Computational notebook: an antibody Fv against a DUF2188 domain-containing protein

The target was a DUF2188 domain-containing protein from an Actinomycetes bacterium.

Target sequence: MNDLDQANRYLVRVERARDGWEVRILDPHGSVVWTRHCSGEAEARTFASTVRQHVYWLSSEKFREYYRLDGDQVAGEAD

Starting antibody, heavy and light variable domains: VH: QVQLVQSGAEVAKPGTSVKLSCKASGYTSDLVLTQWVKQRPGQGLEWIGTIFPELGLTGYAQKFQGKATLTADKSSKTVYMHLSSLASEDSAVYYCARLIIDLFKNEVYWGQGTSVTVSS VL: DIVMTQSHLSMSTSLGDPVSITCKASQDVHDILAWYQQKPGQSPRRLIYSAFQRDIGVPDRFTGSGAGTDFTFTISSVQAEDLAVYYCQQLFGTKYTFGGGTKLEIK

A model of the two together, with the target as the first chain:
């Protein structure tokens, strides 16, 4: 069971793009930290739903690891 | 393909307990949860609880707190549900279902159901 | 627990007609909602996930819509093999409650 100190606070947005759609993950400060391009709205919404479930399932640390969100991550911190 | 096989039918006396199993084969994802669902004859589906063995998480419907306990054996890909203090209202078909929701797939697989009959 | 309400226990329709089944959540569940079909003596079969996405092999006549708390499942032209009970299920978080079910009957 997770407690409040491990609550994942990443956000997921679906945005129209010039040549398709994007799923964006934002950190708790509002910065875009991950982007995935999709050709259609249905694909983007489905993917965003999956990411949203992962935000609830995974602690912030596990979420960053699974999506590889930390560019400064050192090898020993993957667990 | 993922296959879910549930344990066989149970006939039990009131006040006893049973342990049902749900074994999977064929899946390759680490993000797999198993839910258990109760259905009495002629009635709707009732969610009992969910177990995420890899994450160490379980959740139960309020109605089933203290009645049902979910455990898992990761090496055999088997999830168990223990039902305690059996009474007539526990007579039902019990389904397990596995959800695989990762970056590449969103799949659900249902077991065939296990009938539990509680009678004196 | 999040309560899922299907306001109709049963609905009668004629072959070839459209039918819509509704589901309301007691809290915002975003679009994390599935629709299931269950025929007598069978395990449930998922038809729709993420509120609108058809599962593999599900005919085009089955559609889903909605988000937040209000969801609709529609069969555009009812066929004989569609006679079943239909359930919604929210999958928000780790508690995955079902609606009470709506039985589809032919007039």
């Amino acid at each position: 069971m997770n407690d409040l100190d491990q609550a994942n606070r990443y956000l997921v947005r679906v945005e129209r793009a010039r040549d398709g759609w994007e799923v964006r993950i934002l950190d708790p400060h509002g910065s875009v930290v991950w982007t995935r391009h999709c050709s259609g709205e249905a694909e983007a919404r489905t993917f965003a739903s999956t990411v949203r479930q992962h935000v609830y399932w995974l602690s912030s640390e596990k979420f960053r690891e699974y999506y590889r969100l930390d560019g400064d991550q050192v090898a020993g911190e993957a667990d | 393909q993922v296959q879910l096989v549930q344990s066989g039918a149970e006939v039990a006396k009131p006040g006893t307990s049973v342990k049902l199993s749900c074994k999977a084969s064929g899946y390759t994802s680490d993000l797999v949860l198993t839910q258990w669902v109760k259905q009495r004859p002629g009635q709707g589906l009732e969610w009992i609880g969910t177990i995420f063995p890899e994450l160490g998480l379980t959740g139960y419907a309020q109605k089933f707190q203290g009645k049902a306990t979910l455990t898992a054996d990761k090496s055999s890909k088997t999830v168990y549900m223990h039902l305690s203090s059996l009474a007539s209202e526990d007579s039902a078909v019990y389904y397990c279902a596995r959800l695989i929701i990762d970056l590449f797939k969103n799949e659900v697989y249902w077991g065939q159901g296990t009938s539990v009959t509680v009678s004196s | 627990d999040i309560v899922m309400t299907q306001s109709h226990l049963s609905m009668s329709t004629s072959l070839g007609d459209p039918v819509s089944i509704t589901c309301k959540a007691s809290q915002d569940v975003h679009d994390i909602l599935a629709w299931y079909q269950q025929k007598p003596g069978q395990s449930p079969r998922r038809l729709i996930y993420s509120a609108f996405q058809r599962d593999i092999g599900v005919p085009d006549r089955f559609t889903g819509s909605g988000a937040g708390t209000d969801f609709t499942f529609t069969i555009s032209s009812v066929q004989a093999e569609d006679l079943a009970v239909y359930y919604c299920q929210q999958l928000f978080g780790t508690k995955y409650t079902f609606g009470g079910g709506t039985k589809l009957e032919i007039k």

No laboratory binding measurements support anything below: the structures and the outcomes alike were computed, and whether any of these antibodies really binds is unknown. Residues are numbered sequentially along each chain, with H: for the heavy chain and L: for the light chain.

The first mutant changed L: glycine 93 to aspartate, in CDR-L3. In the parent, the glycine came only marginally near target Tyr56 and Trp57. The substitution was predicted to be harmful, so the starting antibody remained the parent. L:Asp93 now lay against target Tyr56, while H:Leu57 gained packing on target Leu4. A likely reason is that a negative charge was set beside an aromatic ring with no polar partner to repay it.

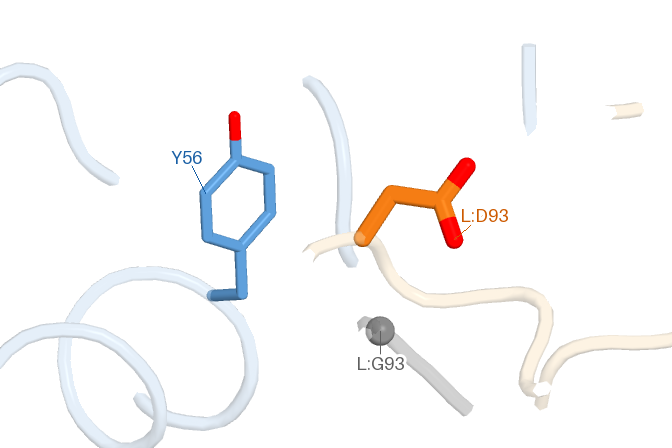
L: glycine 93 to aspartate, with the old side chain in gray, the new one in orange and target Tyr56 in blue. Here and below, any dashes link polar atoms that lie close in one sampled model; some don't hold up in repeat predictions, and the text doesn't count them.

Next came L: isoleucine 32 to histidine, in CDR-L1. The isoleucine had packed on target Arg52 and Gln53. This change was predicted to be helpful, and the mutant became the new parent. L:His32 packed on target Ser49, Arg52, Gln53 and Tyr56, and hydrogen-bonded to Gln53. The surface here is largely polar, so a ring that can both pack and hydrogen-bond probably suited it better than a purely greasy side chain.

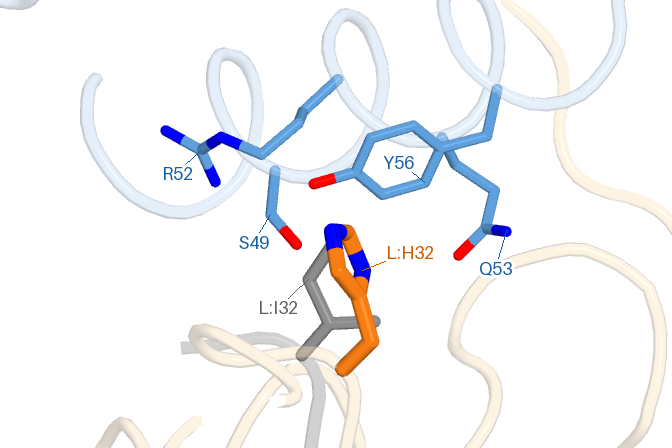
L: isoleucine 32 to histidine, with target Ser49, Arg52, Gln53 and Tyr56.

Three substitutions were then combined: H: leucine 55 to isoleucine in CDR-H2, L: phenylalanine 52 to tyrosine in CDR-L2, and L: phenylalanine 92 to tryptophan in CDR-L3. In the parent, H:Leu55 packed on target Trp57 and Leu58, L:Phe52 on Ala42 and Arg45, and L:Phe92 on Tyr56. Together they were predicted to be harmful, and the parent stood. H:Ile55 kept both of its contacts. L:Tyr52 kept its packing and added hydrogen bonds to target Thr46 and the backbone of Ala42, and L:Trp92 reached Arg52 as well as Tyr56. Against these gains, L:His32 lost its packing on Tyr56 and L:Tyr49 its packing on Thr46. The contacts do not clearly explain the result, nor show which substitution was to blame.

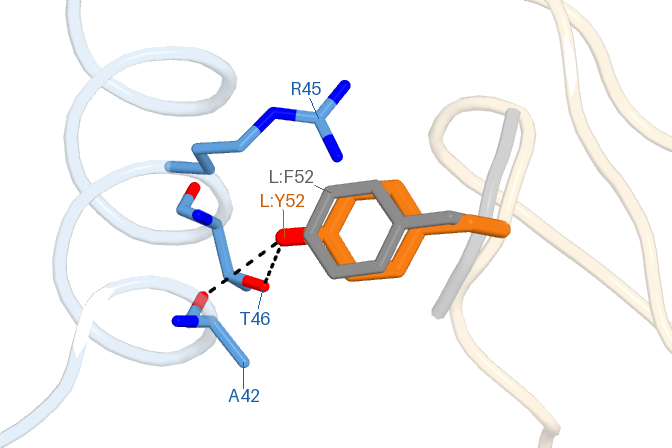
L: phenylalanine 52 to tyrosine, with target Ala42, Arg45 and Thr46.

The following mutant paired H: phenylalanine 52 to tyrosine, in CDR-H2, with H: aspartate 102 to glutamate, in CDR-H3. H:Phe52 had packed on target Trp57; H:Asp102 had only grazed Thr50, His54 and Tyr66. The prediction was again harmful, and the parent was kept. H:Tyr52 still packed on Trp57, and H:Glu102 made no firm contact. H:Phe104 gained packing on target Arg36 and Phe47, and L:Tyr96 a hydrogen bond to Gln53, but H:Leu103 lost Tyr66. That loss may have mattered, though the pair cannot be separated.

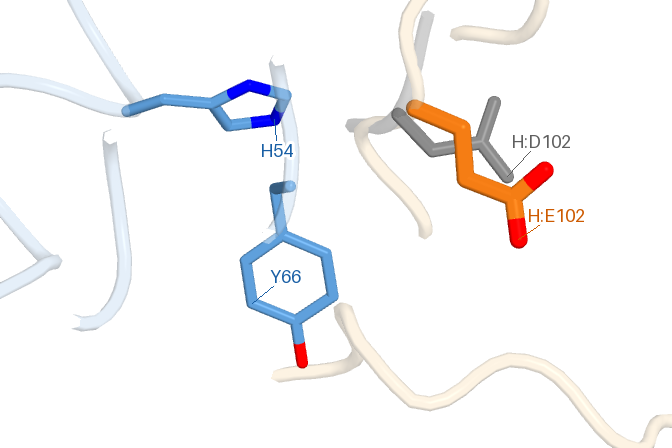
H: aspartate 102 to glutamate, with target His54 and Tyr66.

H: leucine 103 to aspartate was then tried with L: aspartate 31 to tyrosine and L: phenylalanine 92 to leucine. H:Leu103, in CDR-H3, had packed on target Phe47, Tyr66 and Tyr67. L:Asp31, in CDR-L1, had formed a salt bridge with Arg52 and a hydrogen bond to Ser49, and L:Phe92 had packed on Tyr56. The trio was predicted to be severely harmful, and the parent did not change. H:Asp103 was left with only glancing approaches to Thr50, His54 and Tyr66. L:Tyr31 packed on Arg45 instead of bridging Arg52, while L:Leu92 kept Tyr56. Placing a charge where a greasy side chain had met aromatic rings is a probable cause, but the lost salt bridge may have contributed.

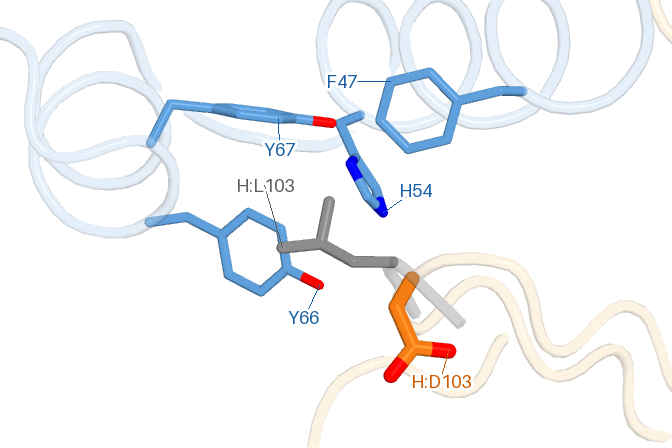
H: leucine 103 to aspartate, with target Phe47, His54, Tyr66 and Tyr67.

Another mutant of the same parent carried H: leucine 103 to alanine, L: aspartate 31 to leucine and L: phenylalanine 52 to aspartate. The original residues had the contacts already described: the aromatic cluster for H:Leu103, Arg52 and Ser49 for L:Asp31, and Ala42 and Arg45 for L:Phe52. This combination, too, was predicted to be severely harmful, and it was dropped. The model gave no dependable placement for the complex, so no new contacts can be read. Alanine's small size at H:103 may have left the aromatic cluster poorly filled, but the other two substitutions could equally have taken part.

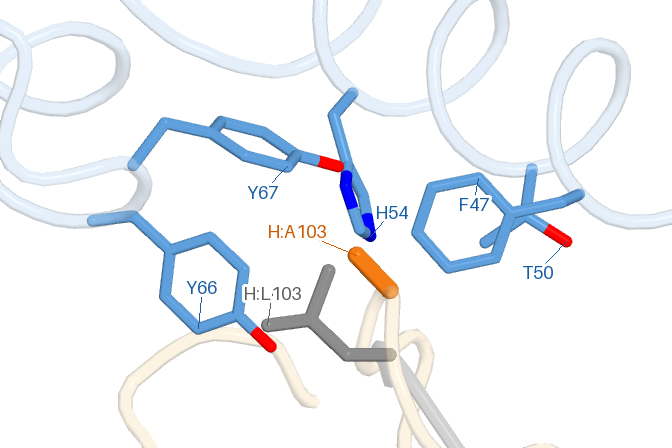
H: leucine 103 to alanine, with target Phe47, Thr50, His54, Tyr66 and Tyr67.

CDR-H2 then took three substitutions: H: phenylalanine 52 to isoleucine, H: leucine 55 to lysine and H: glycine 56 to glutamate. H:Phe52 had packed on target Trp57, H:Leu55 on Trp57 and Leu58, and H:Gly56 had no lasting contact. As a set they were predicted to be harmful, leaving the parent in place. H:Ile52 still met Trp57. H:Lys55 packed on Trp57, Leu58 and Ser59, and its side chain hydrogen-bonded to the backbone of Tyr56; H:Glu56 touched nothing steadily. Across the interface, however, L:Asp31 lost both its salt bridge with Arg52 and its hydrogen bond to Ser49, which may have outweighed the local gains.

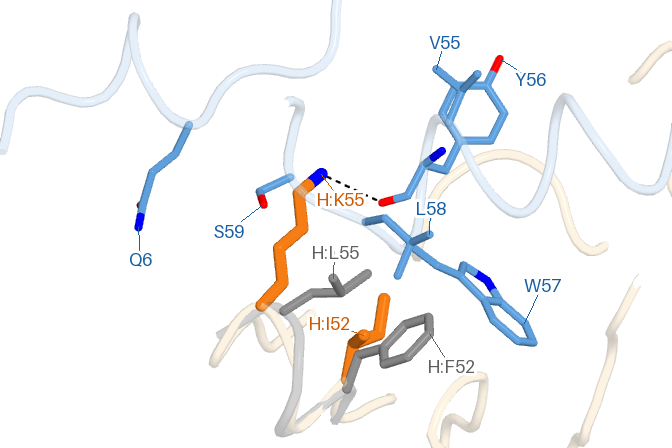
H: phenylalanine 52 to isoleucine and H: leucine 55 to lysine, the old binder laid onto the new pose, with target Gln6, Val55, Tyr56, Trp57, Leu58 and Ser59.

H: leucine 57 to arginine, in CDR-H2, was joined by H: lysine 105 to isoleucine, in CDR-H3. H:Leu57 had scarcely met target Trp57, and H:Lys105 had no steady contact. The pair was predicted to be helpful and became the parent. H:Arg57 now packed on Trp57, whereas H:Ile105 remained without a steady contact. Nearby, H:Leu31 and H:Phe52 gained Leu58 and H:Thr50 gained Trp57, while H:Leu55 and H:Ile101 gave up Trp57. Arginine's long, positively charged side chain is well suited to lying against an aromatic ring, which may explain part of the gain; the share of H:Ile105 is unknown.

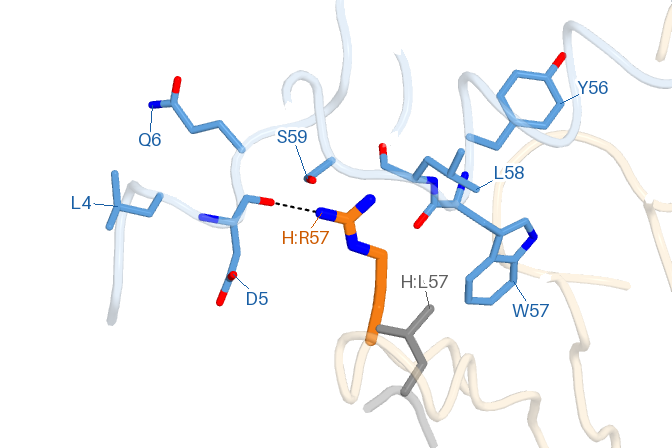
H: leucine 57 to arginine, with target Leu4, Asp5, Gln6, Tyr56, Trp57, Leu58 and Ser59.

Three acidic residues were introduced into that parent: H: leucine 55 to glutamate, H: aspartate 102 to glutamate and H: phenylalanine 104 to aspartate. H:Leu55 had packed on target Leu58 and Ser59, H:Asp102 had made only slight contact with Thr50, His54 and Tyr66, and H:Phe104 had packed on Arg36 and Phe47. The prediction was helpful, and all three were carried forward. H:Glu55 hydrogen-bonded to Ser59, side chain and backbone, and packed on Lys62; H:Glu102 hydrogen-bonded to Tyr66; H:Asp104 formed a salt bridge with Arg36. Negative charge near target Lys62 and Arg36 is the likely common thread, although the three were not tested apart.

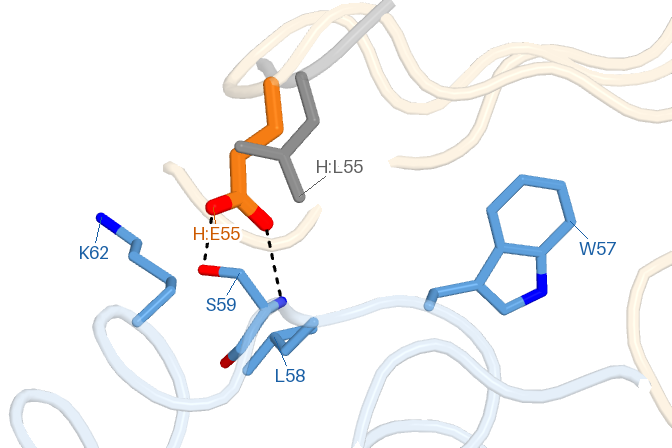
H: leucine 55 to glutamate, with target Trp57, Leu58, Ser59 and Lys62.

L: histidine 32 to tyrosine was tested alone. In the new parent, the histidine packed on and hydrogen-bonded to target Ser49, Arg52, Gln53 and Tyr56. The exchange was predicted to be harmful, so histidine stayed. L:Tyr32 kept packing on Ser49 and Arg52 and one hydrogen bond, to Arg52, but lost Gln53 and Tyr56. L:Asp31 also shifted its salt bridge from Arg52 to Arg45. The larger phenol ring probably fitted this crowded polar patch less well.

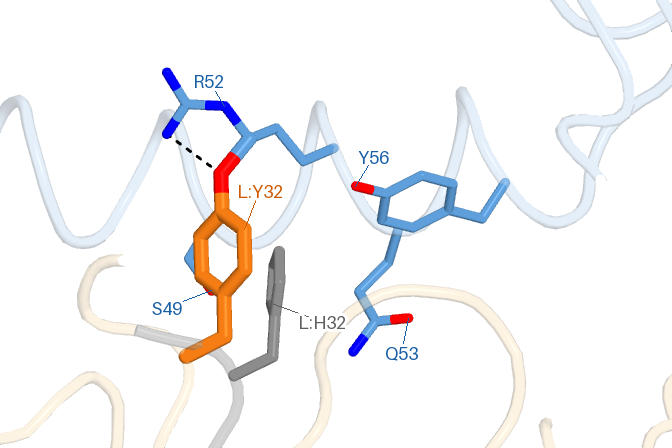
L: histidine 32 to tyrosine, with target Ser49, Arg52, Gln53 and Tyr56.

The next mutant combined H: leucine 33 to tyrosine, in CDR-H1, H: phenylalanine 52 to leucine, and L: tyrosine 96 to phenylalanine, in CDR-L3. H:Leu33 had packed on target Trp57, H:Phe52 on Trp57 and Leu58, and L:Tyr96 had hydrogen-bonded to Trp57. Overall the set was predicted to be harmless, neither better nor worse, and the parent was retained. All three new residues packed on Trp57, though H:Leu52 lost Leu58 and H:Glu102 its hydrogen bond to Tyr66. Trp57 offers a broad aromatic surface, which may be why it accepted these exchanges.

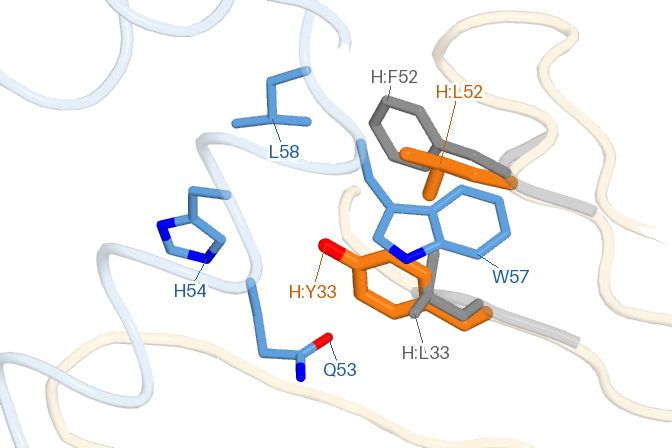
H: leucine 33 to tyrosine and H: phenylalanine 52 to leucine, with target Gln53, His54, Trp57 and Leu58.

H: leucine 33 to glutamate was paired with H: isoleucine 101 to valine, in CDR-H3. H:Leu33 packed on target Trp57; H:Ile101 packed on His54 and hydrogen-bonded to it through its own backbone. A severely harmful effect was predicted, and the parent was kept. No trustworthy pose emerged, so the new contacts are unknown. The glutamate, a charge facing Trp57, is the more drastic change and the likelier cause, but this remains an inference.

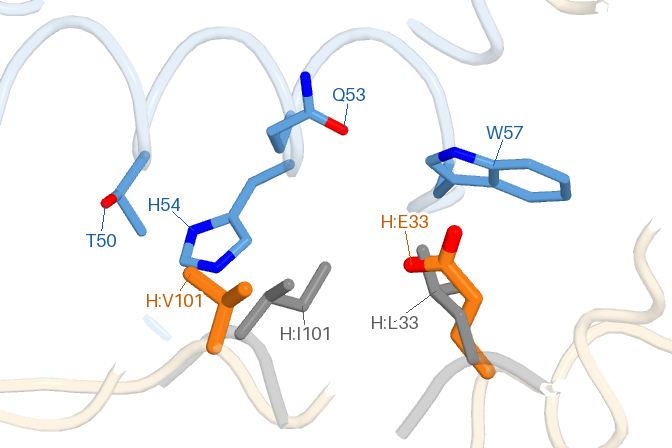
H: leucine 33 to glutamate and H: isoleucine 101 to valine, the variant laid onto the earlier design's pose, with target Thr50, Gln53, His54 and Trp57.

Two light-chain substitutions followed: L: phenylalanine 52 to threonine and L: tyrosine 96 to histidine. The phenylalanine had packed on target Ala42 and Arg45, and the tyrosine had hydrogen-bonded to Trp57. Their joint effect was predicted to be harmless, with no real change, and the parent continued. L:Thr52 had no steady contact, while L:His96 packed on Trp57. The packing of L:Phe52 at the edge of the site may therefore contribute little.

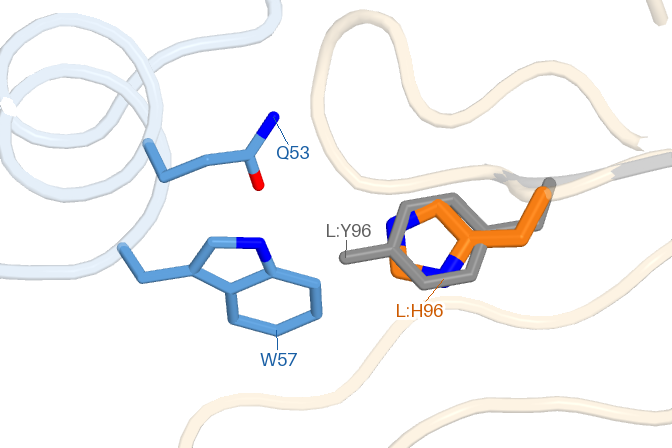
L: tyrosine 96 to histidine, with target Gln53 and Trp57.

H: leucine 103 to glutamine was combined with L: glycine 93 to serine. H:Leu103 had packed on target Trp34, Phe47, Thr50 and Tyr66, with its backbone hydrogen-bonded to Tyr66; L:Gly93 had lain close to Asp5, Tyr56 and Trp57 without firm contact. The mutant was predicted to be severely harmful and was set aside. H:Gln103 kept Phe47, Tyr66 and the backbone hydrogen bond, but lost Trp34 and Thr50. L:Ser93 made no steady contact, and L:Asp31 lost Arg52 and Ser49. A polar side chain in a largely aromatic pocket is the probable main fault.

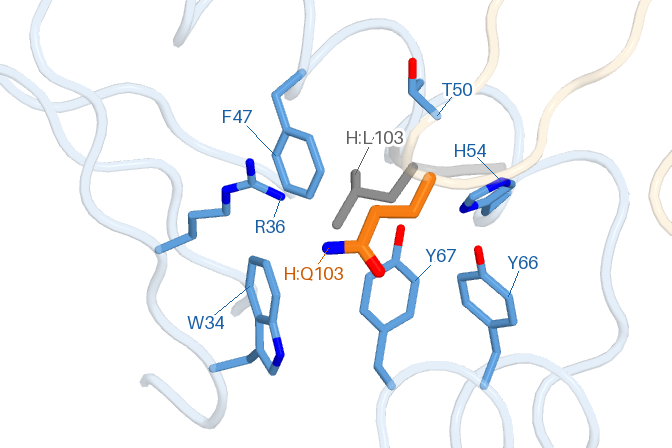
H: leucine 103 to glutamine, with target Trp34, Arg36, Phe47, Thr50, His54, Tyr66 and Tyr67.

The last mutant joined H: asparagine 106 to glycine, L: aspartate 31 to phenylalanine and L: tyrosine 49 to asparagine, the last in the framework. H:Asn106 and L:Tyr49 had only brushed target Thr50 and Thr46, respectively, whereas L:Asp31 held its salt bridge with Arg52 and hydrogen bond to Ser49. The trio was predicted to be harmful, and the parent was kept. L:Phe31 packed on Arg45 and Ser49, but the other two new residues had no steady contact, and L:His32 lost its hydrogen bonds to Arg52 and Gln53. Loss of the negative charge facing Arg52 is the likeliest reason.

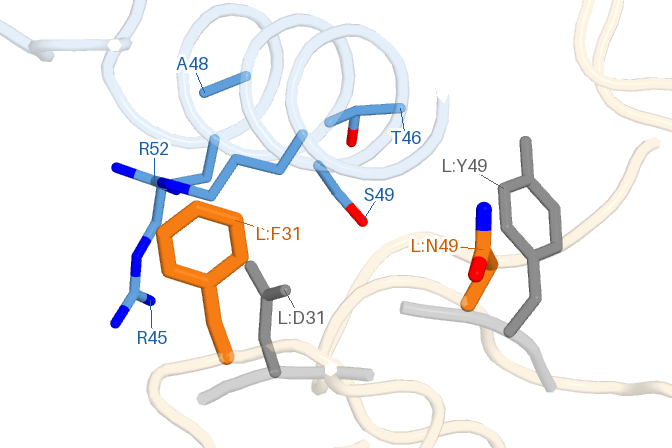
L: aspartate 31 to phenylalanine and L: tyrosine 49 to asparagine, with target Arg45, Thr46, Ala48, Ser49 and Arg52.

The best design was therefore the parent carrying L:His32, H:Arg57, H:Ile105, H:Glu55, H:Glu102 and H:Asp104, predicted to be a far stronger binder than the starting antibody.

Final antibody, heavy and light variable domains: VH: QVQLVQSGAEVAKPGTSVKLSCKASGYTSDLVLTQWVKQRPGQGLEWIGTIFPEEGRTGYAQKFQGKATLTADKSSKTVYMHLSSLASEDSAVYYCARLIIELDINEVYWGQGTSVTVSS VL: DIVMTQSHLSMSTSLGDPVSITCKASQDVHDHLAWYQQKPGQSPRRLIYSAFQRDIGVPDRFTGSGAGTDFTFTISSVQAEDLAVYYCQQLFGTKYTFGGGTKLEIK

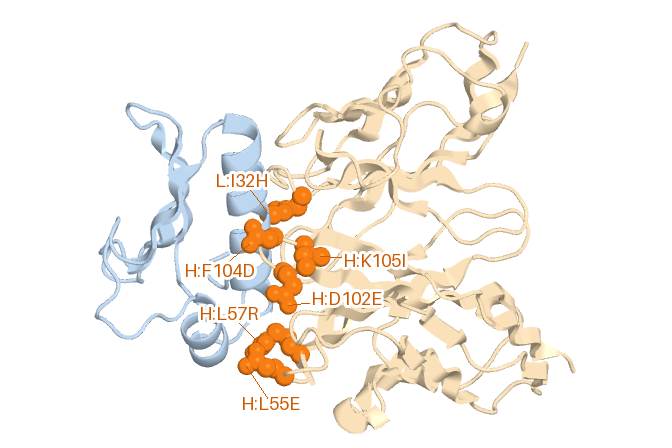
The whole final complex, with the target in pale blue, the binder in pale orange and the side chains that differ from the start as orange spheres.

For this target, the predictions favor a greasy center ringed by well-placed charge. H:103 carries much of the interface and favors leucine among target Phe47, Tyr66 and their neighbors; aspartate, alanine and glutamine all accompanied severe losses, though never alone. Around target Trp57, H:33 and H:52 favor uncharged, mostly greasy side chains: tyrosine at H:33 and leucine at H:52 were tolerated together, while glutamate at H:33 came with a collapse. Arginine at H:57 also seems to suit Trp57. Acidic residues are favored at H:55, near Lys62, and at H:104, facing Arg36, with H:Asp30 and H:Glu54 also forming salt bridges with Lys62 in the final model. On the light chain, L:31 favors aspartate opposite Arg52, since every replacement appeared in a harmful mutant, albeit in company. L:32 favors histidine, the clearest lesson because both exchanges there were tested singly. L:96 accepted phenylalanine or histidine, and L:52 accepted threonine, so these look like freer positions. What to avoid is charge or polarity in the pocket of H:103, loss of the acid at L:31, and aspartate at L:93.